Designing a nanobody against a phage regulatory protein

The nanobody covers a largely nonpolar helix face, a neighbouring strand and nearby loops on its target, a phage regulatory protein from Enterobacterales. No binding was measured: all structures and outcomes here are computed predictions.

Target sequence: MTELITIKIPRETVTVKEFAAFEGMSVHTVYKWTADGRLDIAPKVINKDKKRPGGKTKILYAMYKAKQAAMSLGHSRFQIVISA

Starting nanobody: QVQLVESGGGLVQPGGSLRLSCAASGIIARIVLSGWYRQAPGKQRELVARSESDRRKEYADSVKGRFTISRDNDKSTVYLQMNSLKPEDTAVYYCNILVYIPSQKKYVNSWGQGTQVTVSS

Here is the predicted structure of the unmutated complex.
């Protein structure tokens, strides 16, 4: 029985600035990745108040880390659990 | 909890074609990333093709232009169309799928058991 690797991630979503800091990238590059569809963006939460300002872009960070792990861990079985 | 069933392998002559299938079953799941890897005897497993949910695709240089990865989300099935097959494509082919399980709020990476592809005249 192959043991399942569990990876705990504290945040499901992050802002562009947080992503850039966590991944060691320029904010400019992260914006480019969101525009190019390389990063999955959370849908804007229902804003029933019709009040602005428009919500900040939220990147699906757990999904990003899961894809990254799948690409790097090769033959391993793993799961991503959001601990926060 | 997610099971992968591979099919479509077999023996084929050089220049022939095969289509591999990998069906995911179990709790309702969303395919986030899918891929095919292969392992020939005495060699390490190598990436053949990978696809993200938004249709970004990556291929090994040795298969570009000959192989195509695709999927059918309604059937939770991933495919590898292999054309112009060569003897060096002989290997066990493994399906790899990263899924999101909404009911469990987690991402799970799963592997198939492999299907043999043999290209020989």

Numbering runs sequentially along each chain, without an antibody numbering scheme. All substitutions are in the nanobody's binding loops, CDR1 to CDR3. Each variant is made from and compared with the reference, the best design so far, which is initially the starting nanobody.

1. What does L33M do in CDR1? Result: It is predicted to be tolerated, and the reference stays. Leu33 packs against target Met71, and the longer Met33 also reaches target Lys67. However, nanobody Glu52 loses its salt bridge to Lys67, which may offset the gain.

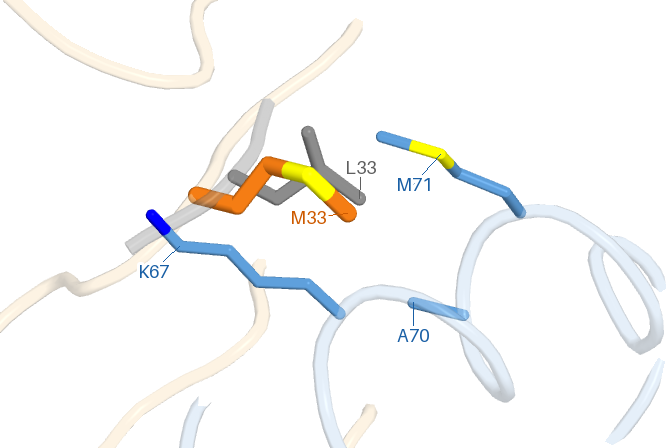
L33M, with the old side chain in gray, the new one in orange, and target Lys67, Ala70 and Met71 in blue. These views use one predicted model apiece and draw its polar contacts as dashes; only those that persist from model to model count as bonds in the text.

2. How does L33S+L98D, spanning CDR1 and CDR3, fare? Result: This variant is a far poorer predicted binder. Leu33 rests on target Met71, and Leu98 on target Ala66, Lys67 and Phe78. With both made polar, no reliable pose emerges. Lost hydrophobic packing is a plausible cause, though neither substitution is isolated.

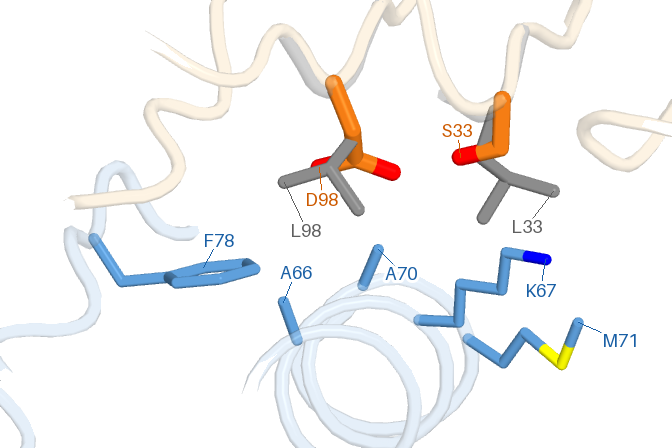
L33S+L98D laid onto the reference pose, near target Ala66, Lys67, Met71 and Phe78.

3. What follows from Y107S in CDR3? Result: It is predicted to be damaging. Tyr107 lies against target Ala62, Met63, Ala66 and Ile80, and forms a backbone hydrogen bond with Ile80. The serine variant cannot be placed confidently, probably because so small a side chain leaves this nonpolar patch uncovered.

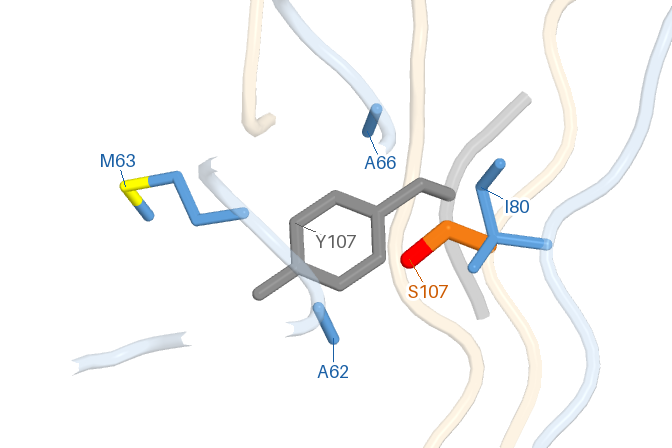
Y107S beside target Ala62, Met63, Ala66 and Ile80.

4. What about L98D+V108F, both in CDR3? Result: The pair is predicted to be severely damaging. Val108 only grazes target Phe78 and Gln79, whereas Leu98 packs between helix and strand. The variant has no dependable pose. Burying aspartate's charge is the likelier problem, but Phe108 may contribute.

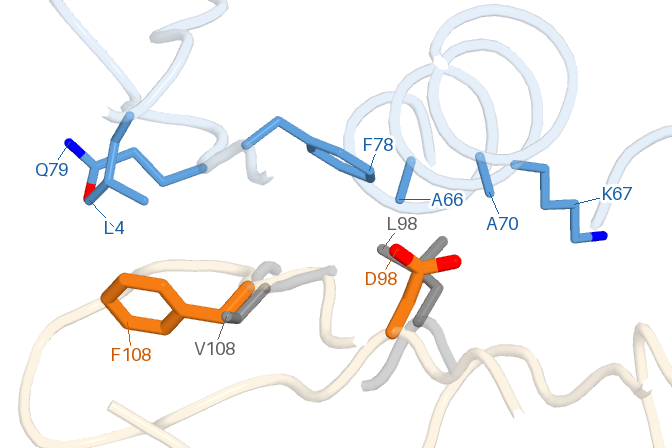
L98D+V108F near target Ala66, Lys67, Phe78 and Gln79.

5. How does Y107W compare? Result: It is a better predicted binder and becomes the reference. Trp107 keeps tyrosine's contacts with target Ala62 and Ile80, backbone hydrogen bond included, and exchanges Met63 and Ala66 for Glu12 and Ile82. The pose shifts, and nanobody Tyr37 meets target Met71. The broader ring may cover the nonpolar strand more effectively.

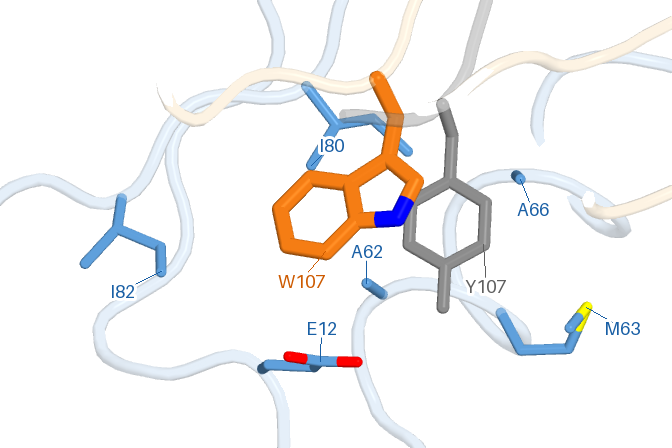
Y107W among target Glu12, Ala62, Met63, Ala66, Ile80 and Ile82.

6. What is the effect of N109H in CDR3? Result: The variant is a poorer predicted binder. Like asparagine, His109 packs on target Phe78 and pairs with its backbone. It adds target Ala70 and moves a hydrogen bond from Phe78 to Ser76. These local changes do not explain the decline, but the pose shifts, separating nanobody Leu33 from target Met63 and nanobody Tyr37 from target Met71.

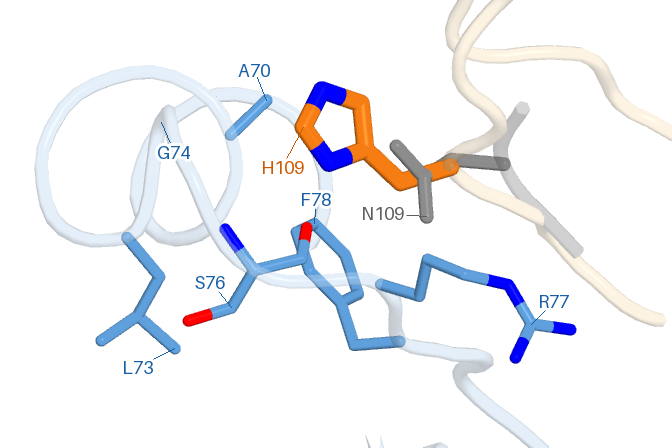
N109H near target Ala70, Ser76 and Phe78.

7. How does L33D+R50A, in CDR1 and CDR2, perform? Result: The combination is predicted to be damaging. Asp33 keeps leucine's contact with target Met63 but loses target Lys67. Ala50 removes a positive charge near Lys67, along with arginine's packing there, and the salt bridge from nanobody Glu52 also goes. Lost contact with this lysine may outweigh any relief from repulsion.

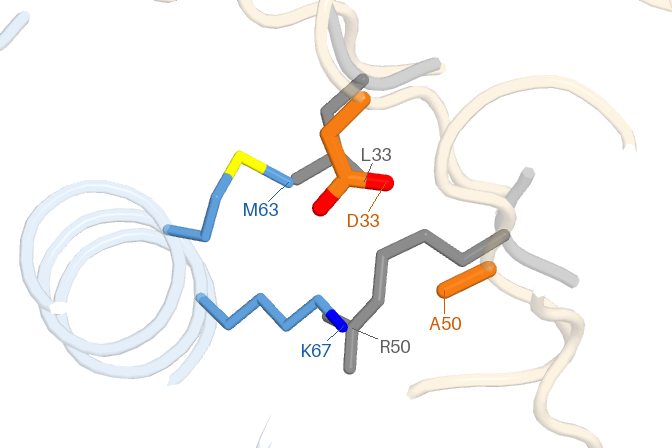
L33D+R50A beside target Met63 and Lys67.

8. What happens with E52L+R56Y in CDR2? Result: The pair is predicted to be advantageous, and this variant is the new reference. Leu52 gives up glutamate's salt bridge to target Lys67, but hydrogen-bonds to it through the backbone and removes a like charge near target Asp40. Tyr56 trades arginine's salt bridge to Asp40 for packing on target Asp36 and Arg38 and a hydrogen bond to Arg38. In the shifted pose, nanobody Val32 also engages Lys67. Close packing may matter more than charge pairing here, though neither substitution can be credited alone.

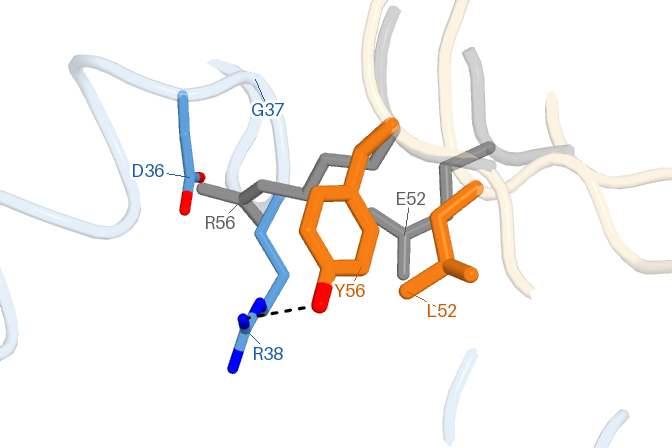
E52L+R56Y with the old binder laid onto the new pose, near target Asp36, Gly37 and Arg38.

9. What does L33M do in this background? Result: It gives a better predicted binder and is carried forward. Leu33 now touches only target Lys67, while Met33 spans Lys67 and Met71. Nanobody Leu52 also reaches Met71, and Trp107 gains target Phe78. Unlike in variant 1, there is no Glu52 salt bridge to lose, which may explain the different outcome.

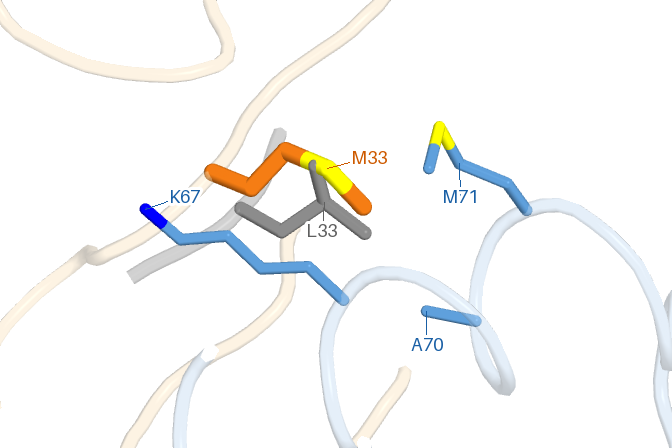
L33M beside target Lys67, Ala70 and Met71.

10. How does L52D+R55N in CDR2 fare? Result: It is a much poorer predicted binder. Asp52 forms a salt bridge with target Lys67 but lacks leucine's packing on target Met71. Asn55 makes no stable contact, whereas Arg55 hydrogen-bonds to the backbone of target Thr34 and Ala35. The pose shifts, and the salt bridge apparently cannot repay the combined losses.

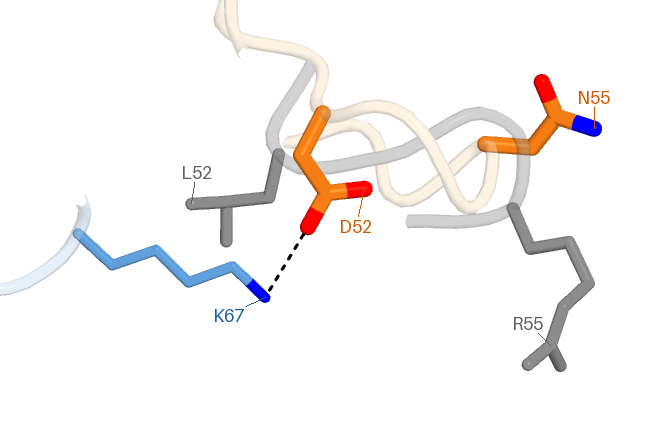
L52D+R55N with the old binder laid onto the new pose, beside target Lys67.

11. What comes of W107I? Result: The prediction is that it is severely damaging. Ile107 retains target Ala62, Ala66 and Ile80 and makes a backbone hydrogen bond with Ile80, but loses tryptophan's contacts with Met63 and Phe78. Being hydrophobic seems insufficient without the reach of a large ring.

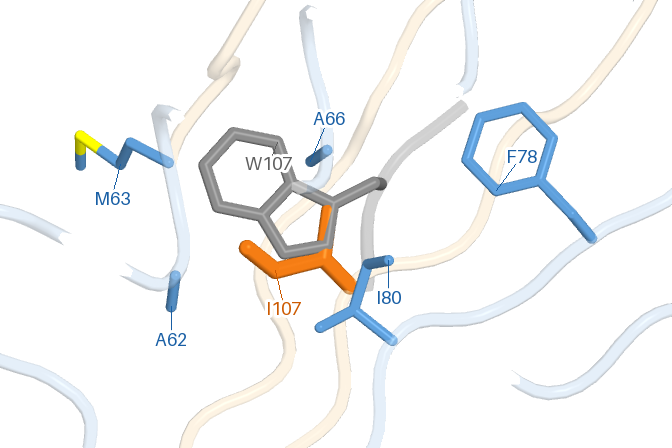
W107I among target Ala62, Met63, Ala66, Phe78 and Ile80.

12. What about R55Y+N109R, in CDR2 and CDR3? Result: Together they make a far poorer predicted binder. Arg109 keeps asparagine's contacts and adds hydrogen bonds to the backbone of target Ala70 and Ser76. Tyr55, however, only brushes the target, losing arginine's bonds to Thr34 and Ala35, and nanobody Tyr56 leaves target Asp36 and Gly37. Loosening CDR2 may be the cost, although either substitution could be responsible.

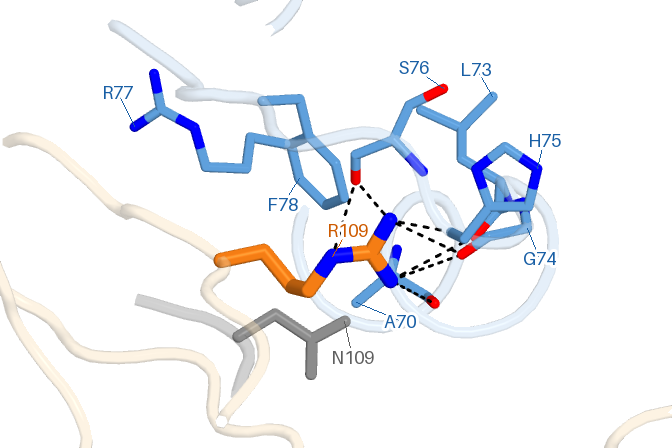
N109R near target Ala70, Gly74, Ser76 and Phe78.

13. How does M33V compare? Result: It is predicted to be highly damaging. The short, branched valine keeps target Lys67 but touches Ala70 in place of Met71. The pose shifts, and nanobody Val32, Ser53 and Arg55 lose hydrogen bonds. Methionine's reach may help hold both CDR1 and CDR2 in position.

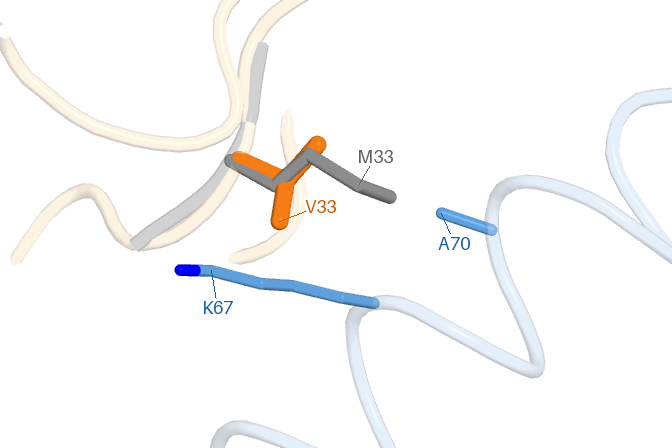
M33V with the old binder laid onto the new pose, beside target Lys67 and Ala70.

14. What follows from Y56E+L98D? Result: This variant is a far poorer predicted binder. Tyr56 covers target Asp36, Gly37 and Arg38, and Leu98 covers target Ala66, Lys67 and Ala70. With acids at both positions, no trustworthy pose is found. Every variant carrying Asp98 behaves this way, which casts suspicion on it, though it is never tested alone.

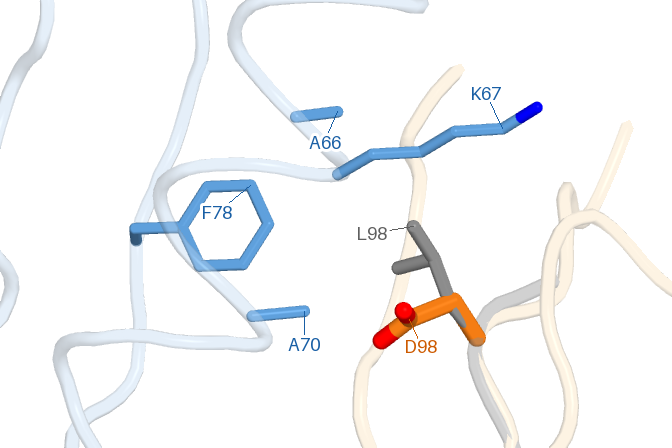
L98D laid onto the reference pose, near target Ala66, Lys67, Ala70 and Phe78.

15. What is the effect of M33W? Result: It is predicted to be severely damaging. Trp33 keeps target Lys67 and adds Met63, Ala66 and Ala70, but loses Met71. The pose shifts and nanobody Val32 leaves Lys67. The rigid ring may be too bulky for a site that accommodates a slender, flexible chain.

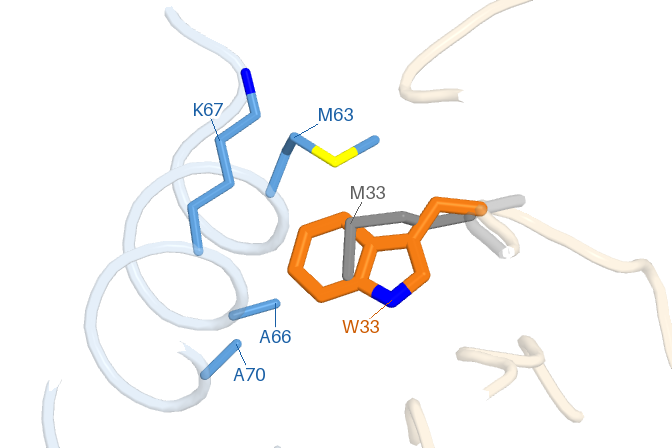
M33W with the old binder laid onto the new pose, near target Met63, Ala66, Lys67 and Ala70.

16. How does W107L+N109W perform? Result: The outcome is a much poorer predicted binder. Leu107 gains target Ile82 but loses Met63, Ala66 and Phe78. Trp109 leaves target Ala70 and Gly74 for His75, Ser76 and Phe78. As the pose shifts, nanobody Met33 loses target Met71. A ring at 109 seemingly cannot replace the one at 107, though the two effects are not separated.

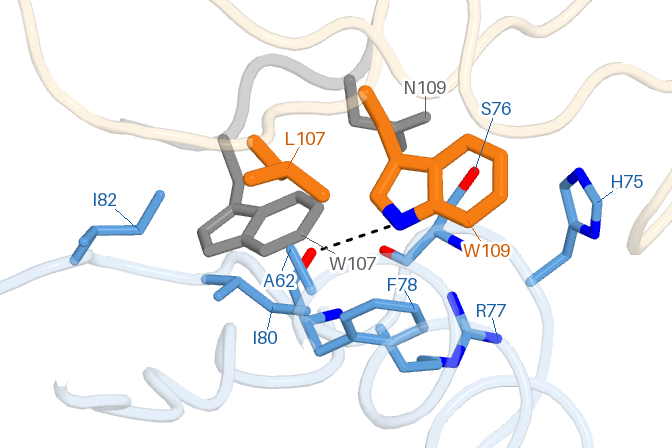
W107L+N109W with the old binder laid onto the new pose, near target Ala62, His75, Phe78, Ile80 and Ile82.

17. What does Y56R do? Result: Restoring the starting residue is predicted to be highly damaging. Arg56 has only glancing contact with target Gly37 and Arg38, where tyrosine packs, and nanobody Ser53 and Arg55 lose hydrogen bonds. Repulsion from Arg38 may add to the lost packing. This single substitution supports a role for Tyr56 in its own right.

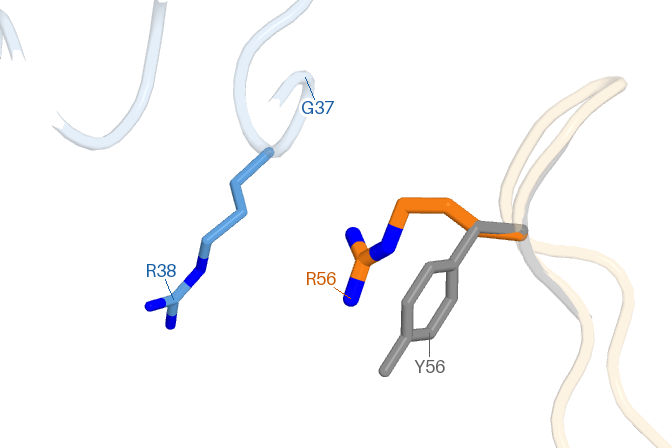
Y56R with the old binder laid onto the new pose, beside target Gly37 and Arg38.

18. What comes of R55K? Result: It is predicted to be tolerated, leaving the reference unchanged. Lys55 keeps the hydrogen bond to the backbone of target Ala35, while losing arginine's contacts with Thr34 and Gly37. A long, positive hydrogen-bond donor appears sufficient at this helix end.

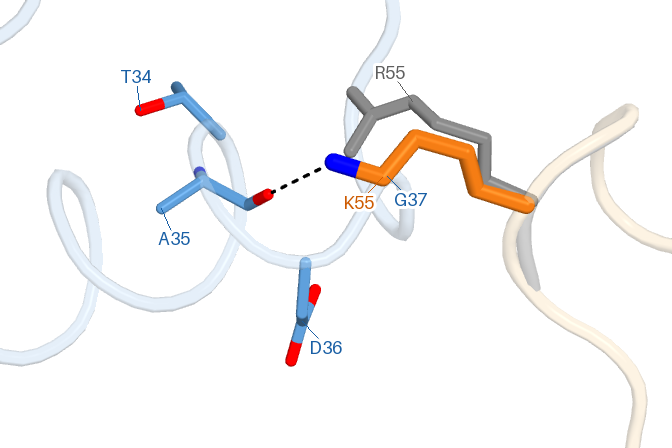
R55K near target Thr34, Ala35, Asp36 and Gly37.

The best design overall is variant 9, which carries L33M+E52L+R56Y+Y107W. It is a far better predicted binder than the starting nanobody, with an interface modelled at moderate confidence.

Final nanobody: QVQLVESGGGLVQPGGSLRLSCAASGIIARIVMSGWYRQAPGKQRELVARSLSDRYKEYADSVKGRFTISRDNDKSTVYLQMNSLKPEDTAVYYCNILVYIPSQKKWVNSWGQGTQVTVSS

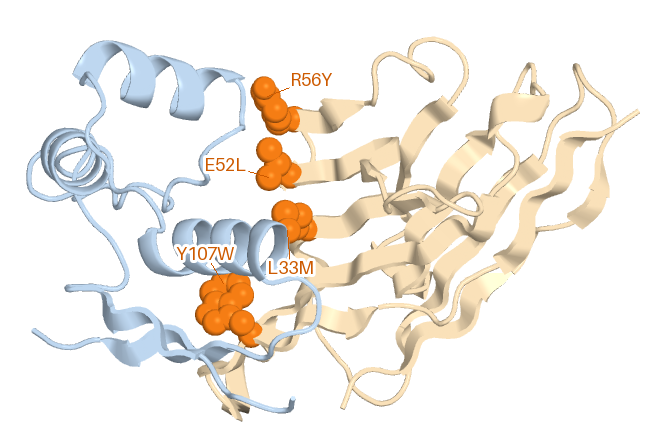
The final complex, with the target in pale blue, the nanobody in pale orange and the side chains that differ from the start as orange spheres.

What this target wants from a binder

The predictions favor nonpolar coverage of the target helix from Ala62 to Met71 and the adjoining strand. Nanobody position 107 does best with tryptophan, which spans Ala62, Met63, Ala66, Phe78 and Ile80. Position 33 suits a flexible methionine reaching Lys67 and Met71, once Leu52 and Tyr56 are present. Leucines at 52 and 98 extend this coverage, although their evidence comes only from paired substitutions.

Along the target stretch from Thr34 to Arg38, the predictions favor tyrosine at nanobody position 56 and arginine or lysine at 55. At 109, none of the larger replacements tried improves on asparagine.

They disfavor smaller, non-aromatic side chains at 107, valine or tryptophan at 33, arginine at 56 and, less certainly, acids in place of the packing residues. A salt bridge or an added contact is no guarantee of better predicted binding, particularly when the nanobody shifts and loses its hold elsewhere.